Target, a pyridoxamine 5'-phosphate oxidase-like protein from Kineococcus: MAVDDDGRPAGTPPEPPSEELLEFLLAALAQATDCVVPRRGLPLPFAVLEQPDGRHLHRFAGEMVRAQETARGWIREQPDVRMACVAWDGYLTLEGVRTDAVFVDGCDDGDGDGYVFVQRYVPAEGSRGPMVALGRPGLVRRSERLFDR

Starting binder, a nanobody: QVKLEESGGGLVQAGGSLRLSCAASERLSDFYVVAWFRQAPGAEREFVAVIDWYDGETYYADSVKGRFTISRDNAKVTVYLQMNNLKREDTAVYFCAVIRYGLPTRDPSLYEYWGQGTQVTVSS

The predicted pose of the binder on its target:
Amino acid sequence: MAVDDDGRPAGTPPEPPSEELLEFLLAALAQATDCVVPRRGLPLPFAVLEQPDGRHLHRFAGEMVRAQETARGWIREQPDVRMACVAWDGYLTLEGVRTDAVFVDGCDDGDGDGYVFVQRYVPAEGSRGPMVALGRPGLVRRSERLFDR
Amino acid sequence: QVKLEESGGGLVQAGGSLRLSCAASERLSDFYVVAWFRQAPGAEREFVAVIDWYDGETYYADSVKGRFTISRDNAKVTVYLQMNNLKREDTAVYFCAVIRYGLPTRDPSLYEYWGQGTQVTVSS
Repeated sequence: MAVDDDGRPAGTPPEPPSEELLEFLLAALAQATDCVVPRRGLPLPFAVLEQPDGRHLHRFAGEMVRAQETARGWIREQPDVRMACVAWDGYLTLEGVRTDAVFVDGCDDGDGDGYVFVQRYVPAEGSRGPMVALGRPGLVRRSERLFDR
Repeated sequence: QVKLEESGGGLVQAGGSLRLSCAASERLSDFYVVAWFRQAPGAEREFVAVIDWYDGETYYADSVKGRFTISRDNAKVTVYLQMNNLKREDTAVYFCAVIRYGLPTRDPSLYEYWGQGTQVTVSS
């Protein structure tokens, strides 16, 4: 691995998502969080598209893994997509600790990769029913593009 | 755009201590995650420690657990790496790095901004 002139790690620093894509993904993640906080059980997964006429949300029925596959296939068929994401309910292992989390995976119509953001959630202390967000939402990995232009 | 600056490196004998500091041109509290990485000559960059700025949670590489402590000073908007019982294997350039909207991670490819690095050399 090469290092630049100042001894810094080699290569271009990874670009964060654009401000527009970040807003899009965080808005979708907030919507996904509402599906599980304070009460788990609202329908996931869903997809969100940004197209010239606005933002559109579509929910997918069925078992979580297969419904996600359906959502991803459906996104690839949509016209004039500027940004798209899929949201789902799953688990995140952070430093060996497995926690419930909602995920958003999305990209824009540029040439770059997608991004995966998460919001962990747990039962409230002293309560059996209500769920609460654990910590703040955040980027956890890059992903493959959801669609071609 | 965001500039990070490390300080506190230098030459120290094995068994000694150093404290590194990381400051930013913006407030470090605007970043969810601040981490230290290091790179020895001829080696890949390796994770050292990370702090979630908001809740104070910390994680460490196994090689430094019990010897290094990452901490923050909310009033000074600064992150520190206290390094105790230093070993020759700790000789490296140390970098601080940040993610604005991320979770703590050991994966350097997710860090958005990096400092220039500060040299730590452990002799004997």

The site centres on a target strand running from G138 to R142 and the loop before it, which carries R136. Target L94, E95 and V118 also border the site, as do a proline-rich N-terminal stretch and the helix residue L22. Numbering is sequential along each chain and follows no antibody scheme, and residues belong to the binder unless marked as the target's. All structures and effects on binding are computed predictions, not measurements.

## Round 1: Y32K

Y32, in CDR1, rests against target R136. With lysine in its place, the binder is predicted to bind the target less readily.

K32 still meets target R136, but the binder shifts. E57 gains a salt bridge to target R120, while contacts with target V118 and P16 are lost. Placing two positive charges together may contribute to the decline.

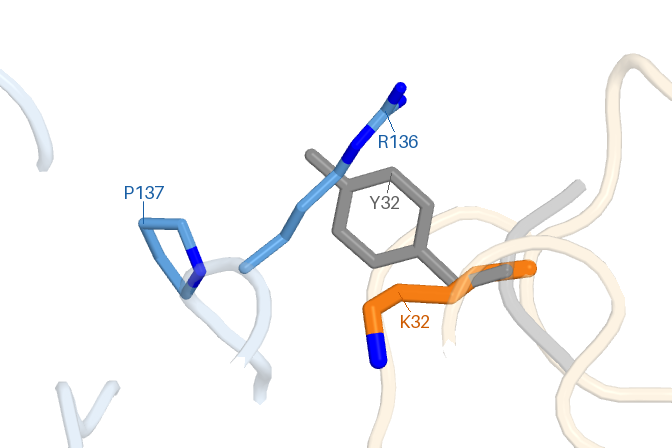
Y32K beside target R136 and P137, with the old side chain gray, the new one orange and target residues blue. Each close-up shows one of several predicted models, with close polar atoms joined by dashes; the text follows the consensus of the predictions, so the two can differ.

## Round 2: Y111M

Y111, in CDR3, only grazes target P14. Given methionine here, predicted binding drops.

M111 makes no lasting contact with the target, and a new salt bridge between D52 and target R136 does not compensate. The tyrosine ring may help support the shape of CDR3.

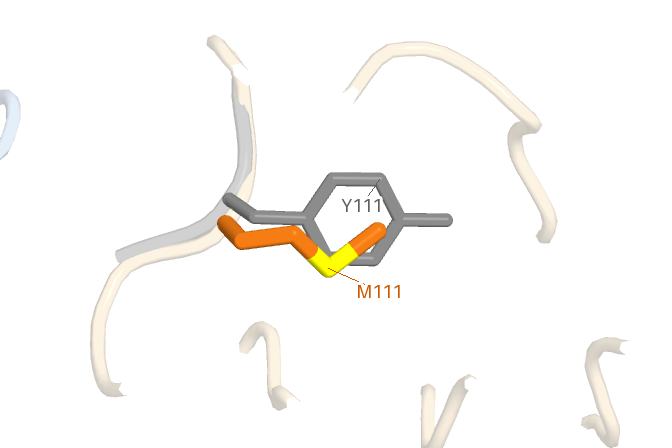
Y111M, with no target residue near enough to be drawn.

## Round 3: R106K

R106, in CDR3, forms a salt bridge with target E95. The expected effect of lysine on affinity is strongly detrimental.

The variant has no reliably modelled position on the target. Lysine keeps the charge, so arginine's longer reach or its ability to donate several hydrogen bonds probably matters.

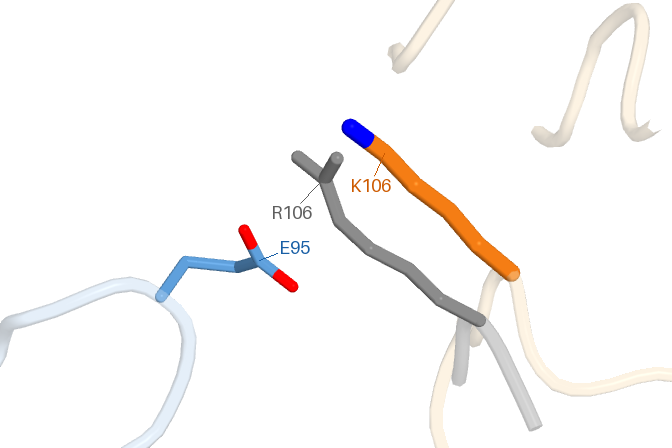
R106K with target E95.

## Round 4: L103M

L103, in CDR3, lies against target V118, G138 and V140, and its backbone hydrogen-bonds to that of target L139. With methionine, the binder is predicted to bind far less readily.

M103 keeps all these contacts and also reaches target R120, so lost contacts do not explain the result. A longer, more flexible chain may fit this hydrophobic patch less snugly than branched leucine.

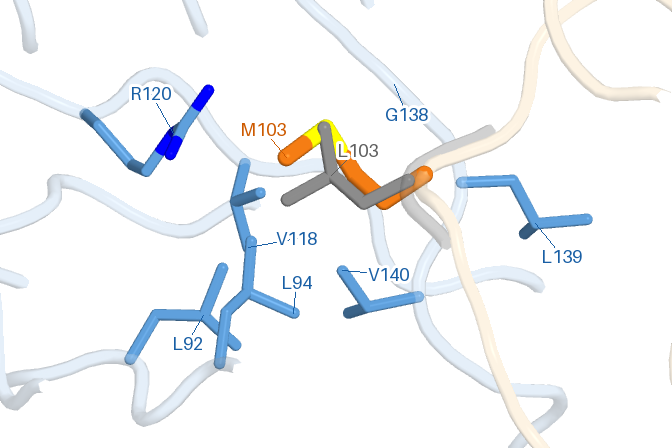
L103M among target residues including V118, R120, G138, L139 and V140.

## Round 5: P104Q

P104, in CDR3, makes only light contact with target L94. Given glutamine, modelled binding drops sharply.

Q104 touches that residue just as lightly, but the binder shifts and D52 pairs with target R136. Proline restricts the backbone, and its value may lie in holding the loop between L103 and R106 in shape.

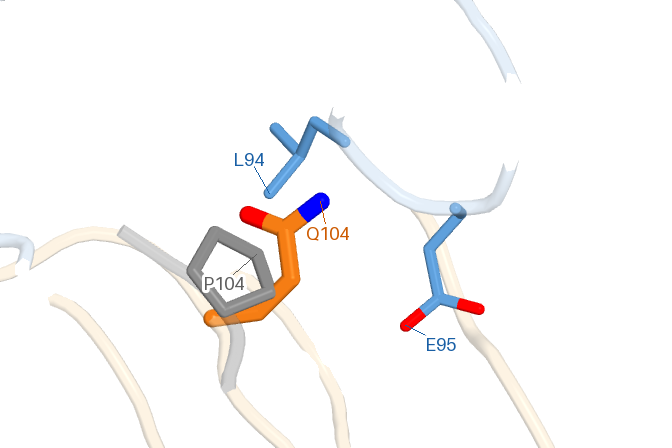
P104Q with target L94 and E95.

## Round 6: Y32Q

Glutamine replaces the CDR1 tyrosine that lies against target R136. The predicted effect on affinity is strongly detrimental.

Q32 only brushes target R136, P137 and G138. The binder shifts, pairing E57 with target R120 and parting E112 from target P16. The neutral amide seems to offer little in return for the lost aromatic contact.

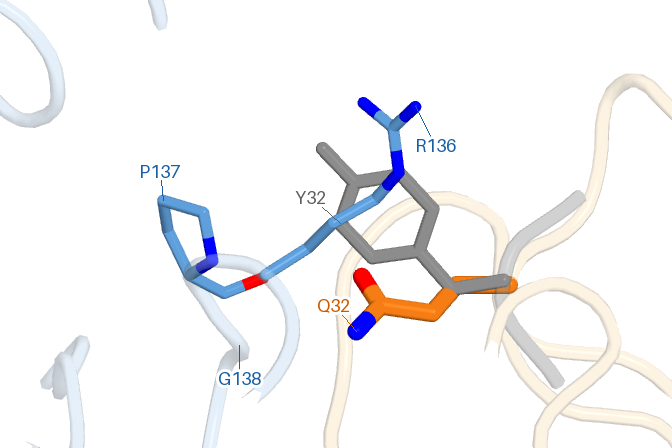
Y32Q with target R136, P137 and G138.

## Round 7: L103F

Phenylalanine replaces the leucine seated on target V118, G138 and V140. The binder is now expected to bind far less readily.

No dependable binding arrangement emerges. Together with L103M, this suggests that hydrophobicity is not enough and that the patch favors leucine's size and shape.

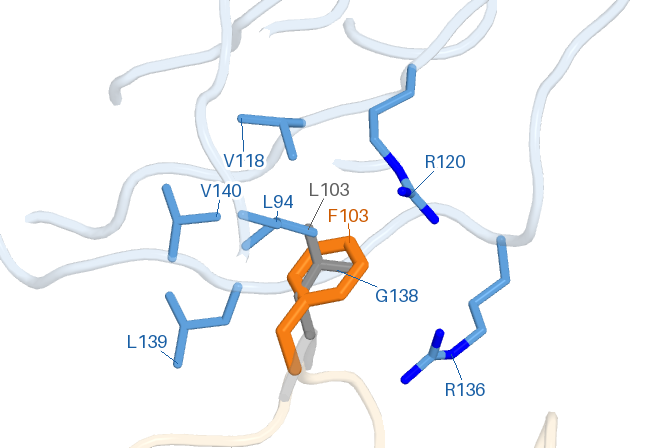
L103F among target residues including L94, V118, G138 and V140.

## Round 8: P104F

Phenylalanine replaces the proline that skims target L94. Predicted binding falls steeply.

The binder can no longer be placed with confidence. A polar and an aromatic replacement both fare poorly here, which is consistent with a structural role for proline or with limited room.

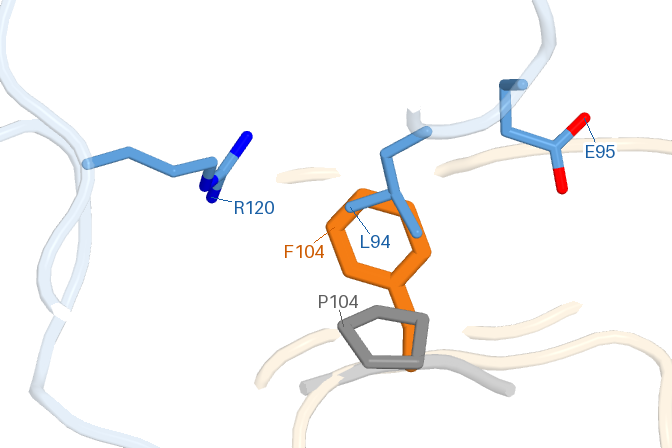
P104F with target L94, E95 and R120.

## Round 9: L110K

L110, in CDR3, covers target L139, V140 and R141. The computed effect of lysine on affinity is strongly detrimental.

The modelled complex is too uncertain to assign contacts. A likely cause is that lysine brings a charge onto a largely nonpolar surface, next to the positive target R141.

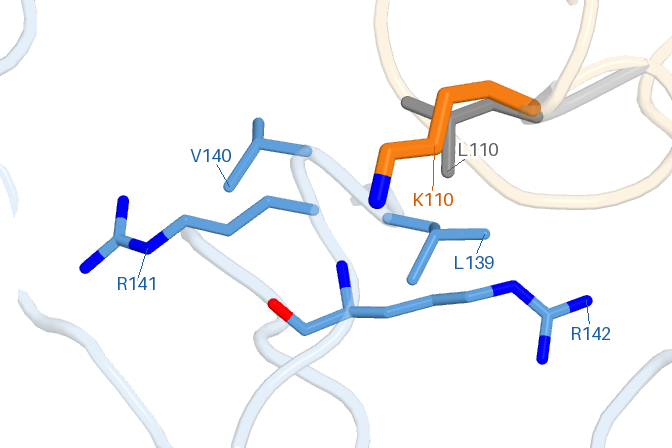
L110K laid onto the earlier design's pose, with target L139, V140, R141 and R142.

## Round 10: R106L

Leucine replaces the arginine paired with target E95. The binder is predicted to bind much less readily.

Its position on the target is again unresolved. Leucine cannot form the salt bridge, and the result with lysine suggests that this position needs arginine's geometry as well as its charge.

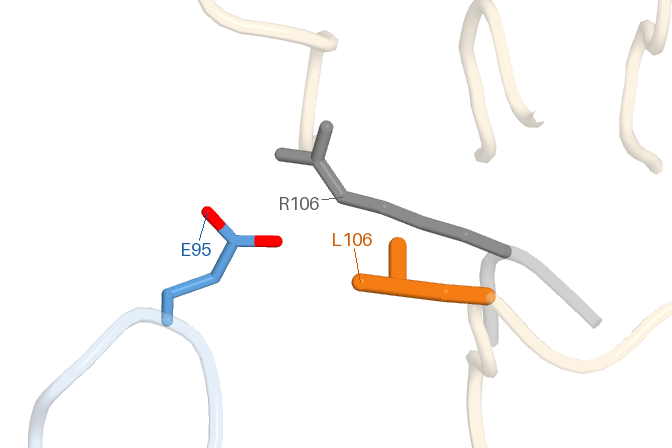
R106L with target E95.

## Round 11: Y32D

Aspartate replaces the tyrosine against target R136. Predicted binding rises, and this variant succeeds the starting binder as the best design so far.

D32 itself hardly touches target R136, but the binder shifts so that F31 lies against that arginine and D52 forms a salt bridge with it. Y54 also reaches target G135. A negative charge near the arginine plausibly favors this arrangement. Charge is not the whole explanation, since neutral glutamine fares worse than lysine. Nor is the D52 bridge sufficient, since it also appears with Y111M and P104Q.

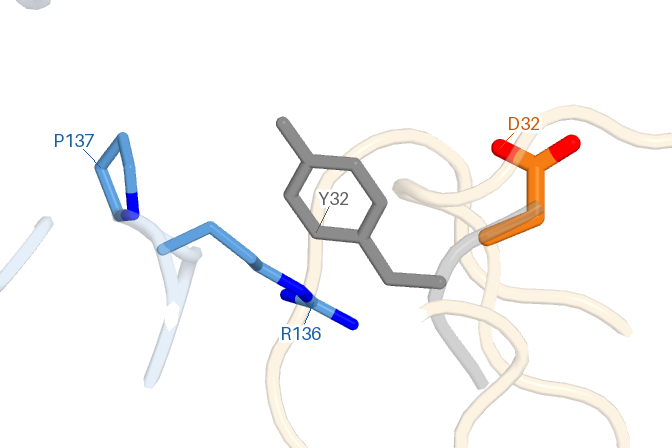
Y32D with target R136 and P137.

## Round 12: I99L

In the design carrying Y32D, the CDR3 residue I99 makes marginal contact with target L139. The expected effect of leucine on affinity is beneficial, and Y32D+I99L becomes the best design so far.

L99 is equally marginal, and Y101 loses a contact with target L26. The contacts do not account for the gain.

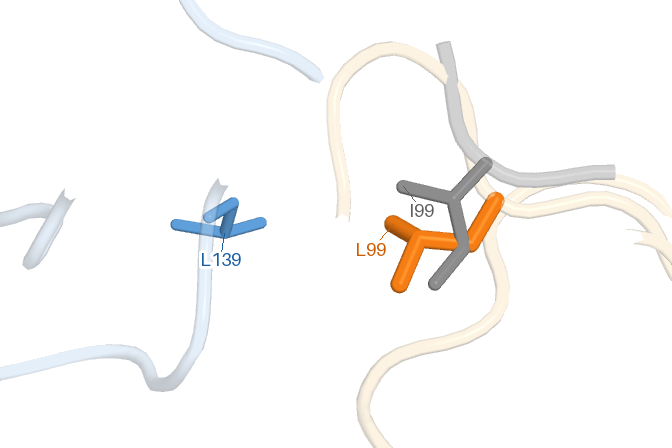
I99L with target L139.

## Round 13: F31Y

F31, in CDR1, lies against target R136 and hydrogen-bonds to it through its own backbone. With tyrosine, the binder is predicted to bind about as before, and F31 is retained.

Y31 makes both of the same interactions, so the added hydroxyl appears to contribute little.

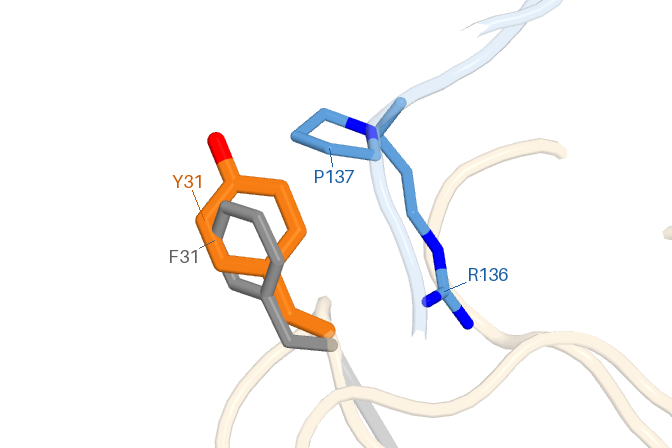
F31Y with target R136 and P137.

## Round 14: G102Q

The backbone of G102, in CDR3, hydrogen-bonds to target R136. Given glutamine, computed binding drops sharply.

No reliable complex is predicted. Both neighbours, Y101 and L103, bond to the backbone of target L139, so a side chain between them may crowd the strand or disturb a conformation that glycine allows.

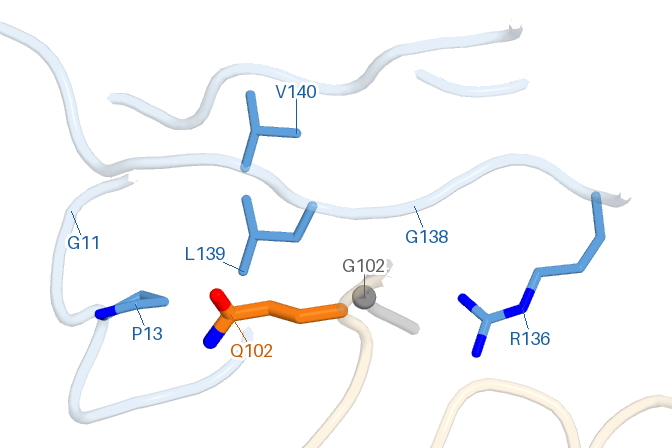
G102Q among target residues including P13, R136, G138 and L139.

## Round 15: D52E

In the best design so far, D52 of CDR2 forms a salt bridge with target R136. The predicted effect of glutamate on affinity is detrimental.

E52 holds no stable contact with the target, and Y54 parts from target G135. The charge is unchanged, so the extra methylene probably carries the carboxylate out of position.

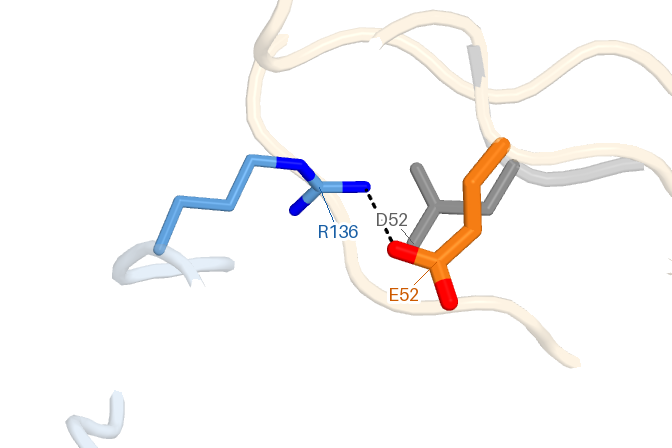
D52E with target R136.

## Round 16: E112N

E112, in CDR3, rests on target P16. With asparagine, the binder is predicted to bind more readily, and the replacement is kept.

N112 retains that contact and adds a hydrogen bond to the backbone of target P14. R100 now meets target P16, and Y101 meets target P16 and P17, although Y54 loses target G135 and L103 loses target V118. A shorter, neutral amide may let the proline-rich stretch settle closer to CDR3.

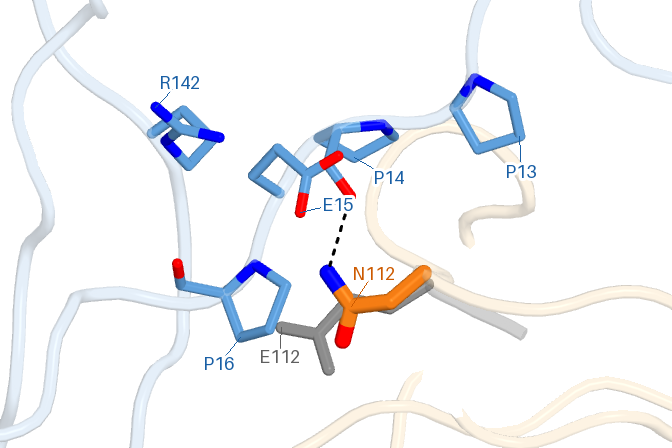
E112N with target P13, P14, E15, P16 and R142.

## Final design

The best design overall carries Y32D+I99L+E112N. Its interface is modelled with confidence, and its predicted binding is far better than that of the starting binder.

Final sequence: QVKLEESGGGLVQAGGSLRLSCAASERLSDFDVVAWFRQAPGAEREFVAVIDWYDGETYYADSVKGRFTISRDNAKVTVYLQMNNLKREDTAVYFCAVLRYGLPTRDPSLYNYWGQGTQVTVSS

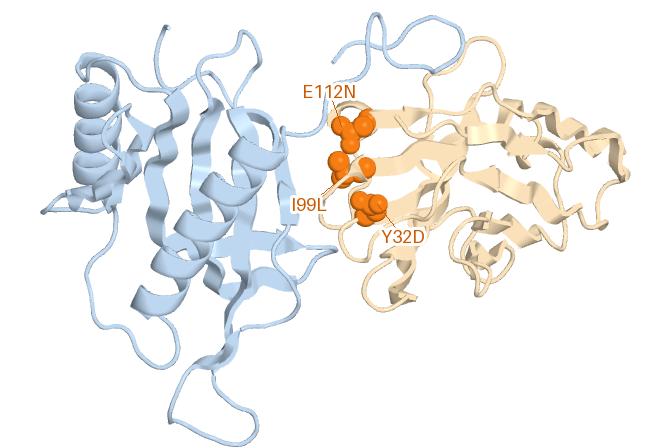
The final complex, with the target pale blue, the binder pale orange and the side chains of Y32D+I99L+E112N as orange spheres.

## What this target wants from a binder

The predictions favor a CDR3 that pairs with the target strand, with Y101 and L103 bonding to the backbone of target L139. Leucines at 103 and 110 suit the surface around target V140, and arginine at 106 suits target E95. G102, P104 and Y111 all outperform their replacements, possibly by preserving the loop's shape. Leucine is preferred to isoleucine at 99, for no evident reason.

Around target R136, the favored set is aspartate at 32 and 52, with either phenylalanine or tyrosine at 31. Along the target's N-terminal stretch, asparagine at 112 supplies a hydrogen bond to the backbone. Framework residues Q39, R45, F95 and W114 also contact that stretch, but their preferences are untested.

The predictions argue against lysine or glutamine at 32, glutamine at 102, larger side chains at 103 or 104, and lysine at 110. They also disfavor the seemingly conservative R106K, D52E and L103M, which suggests that length and shape at these positions matter alongside chemical class.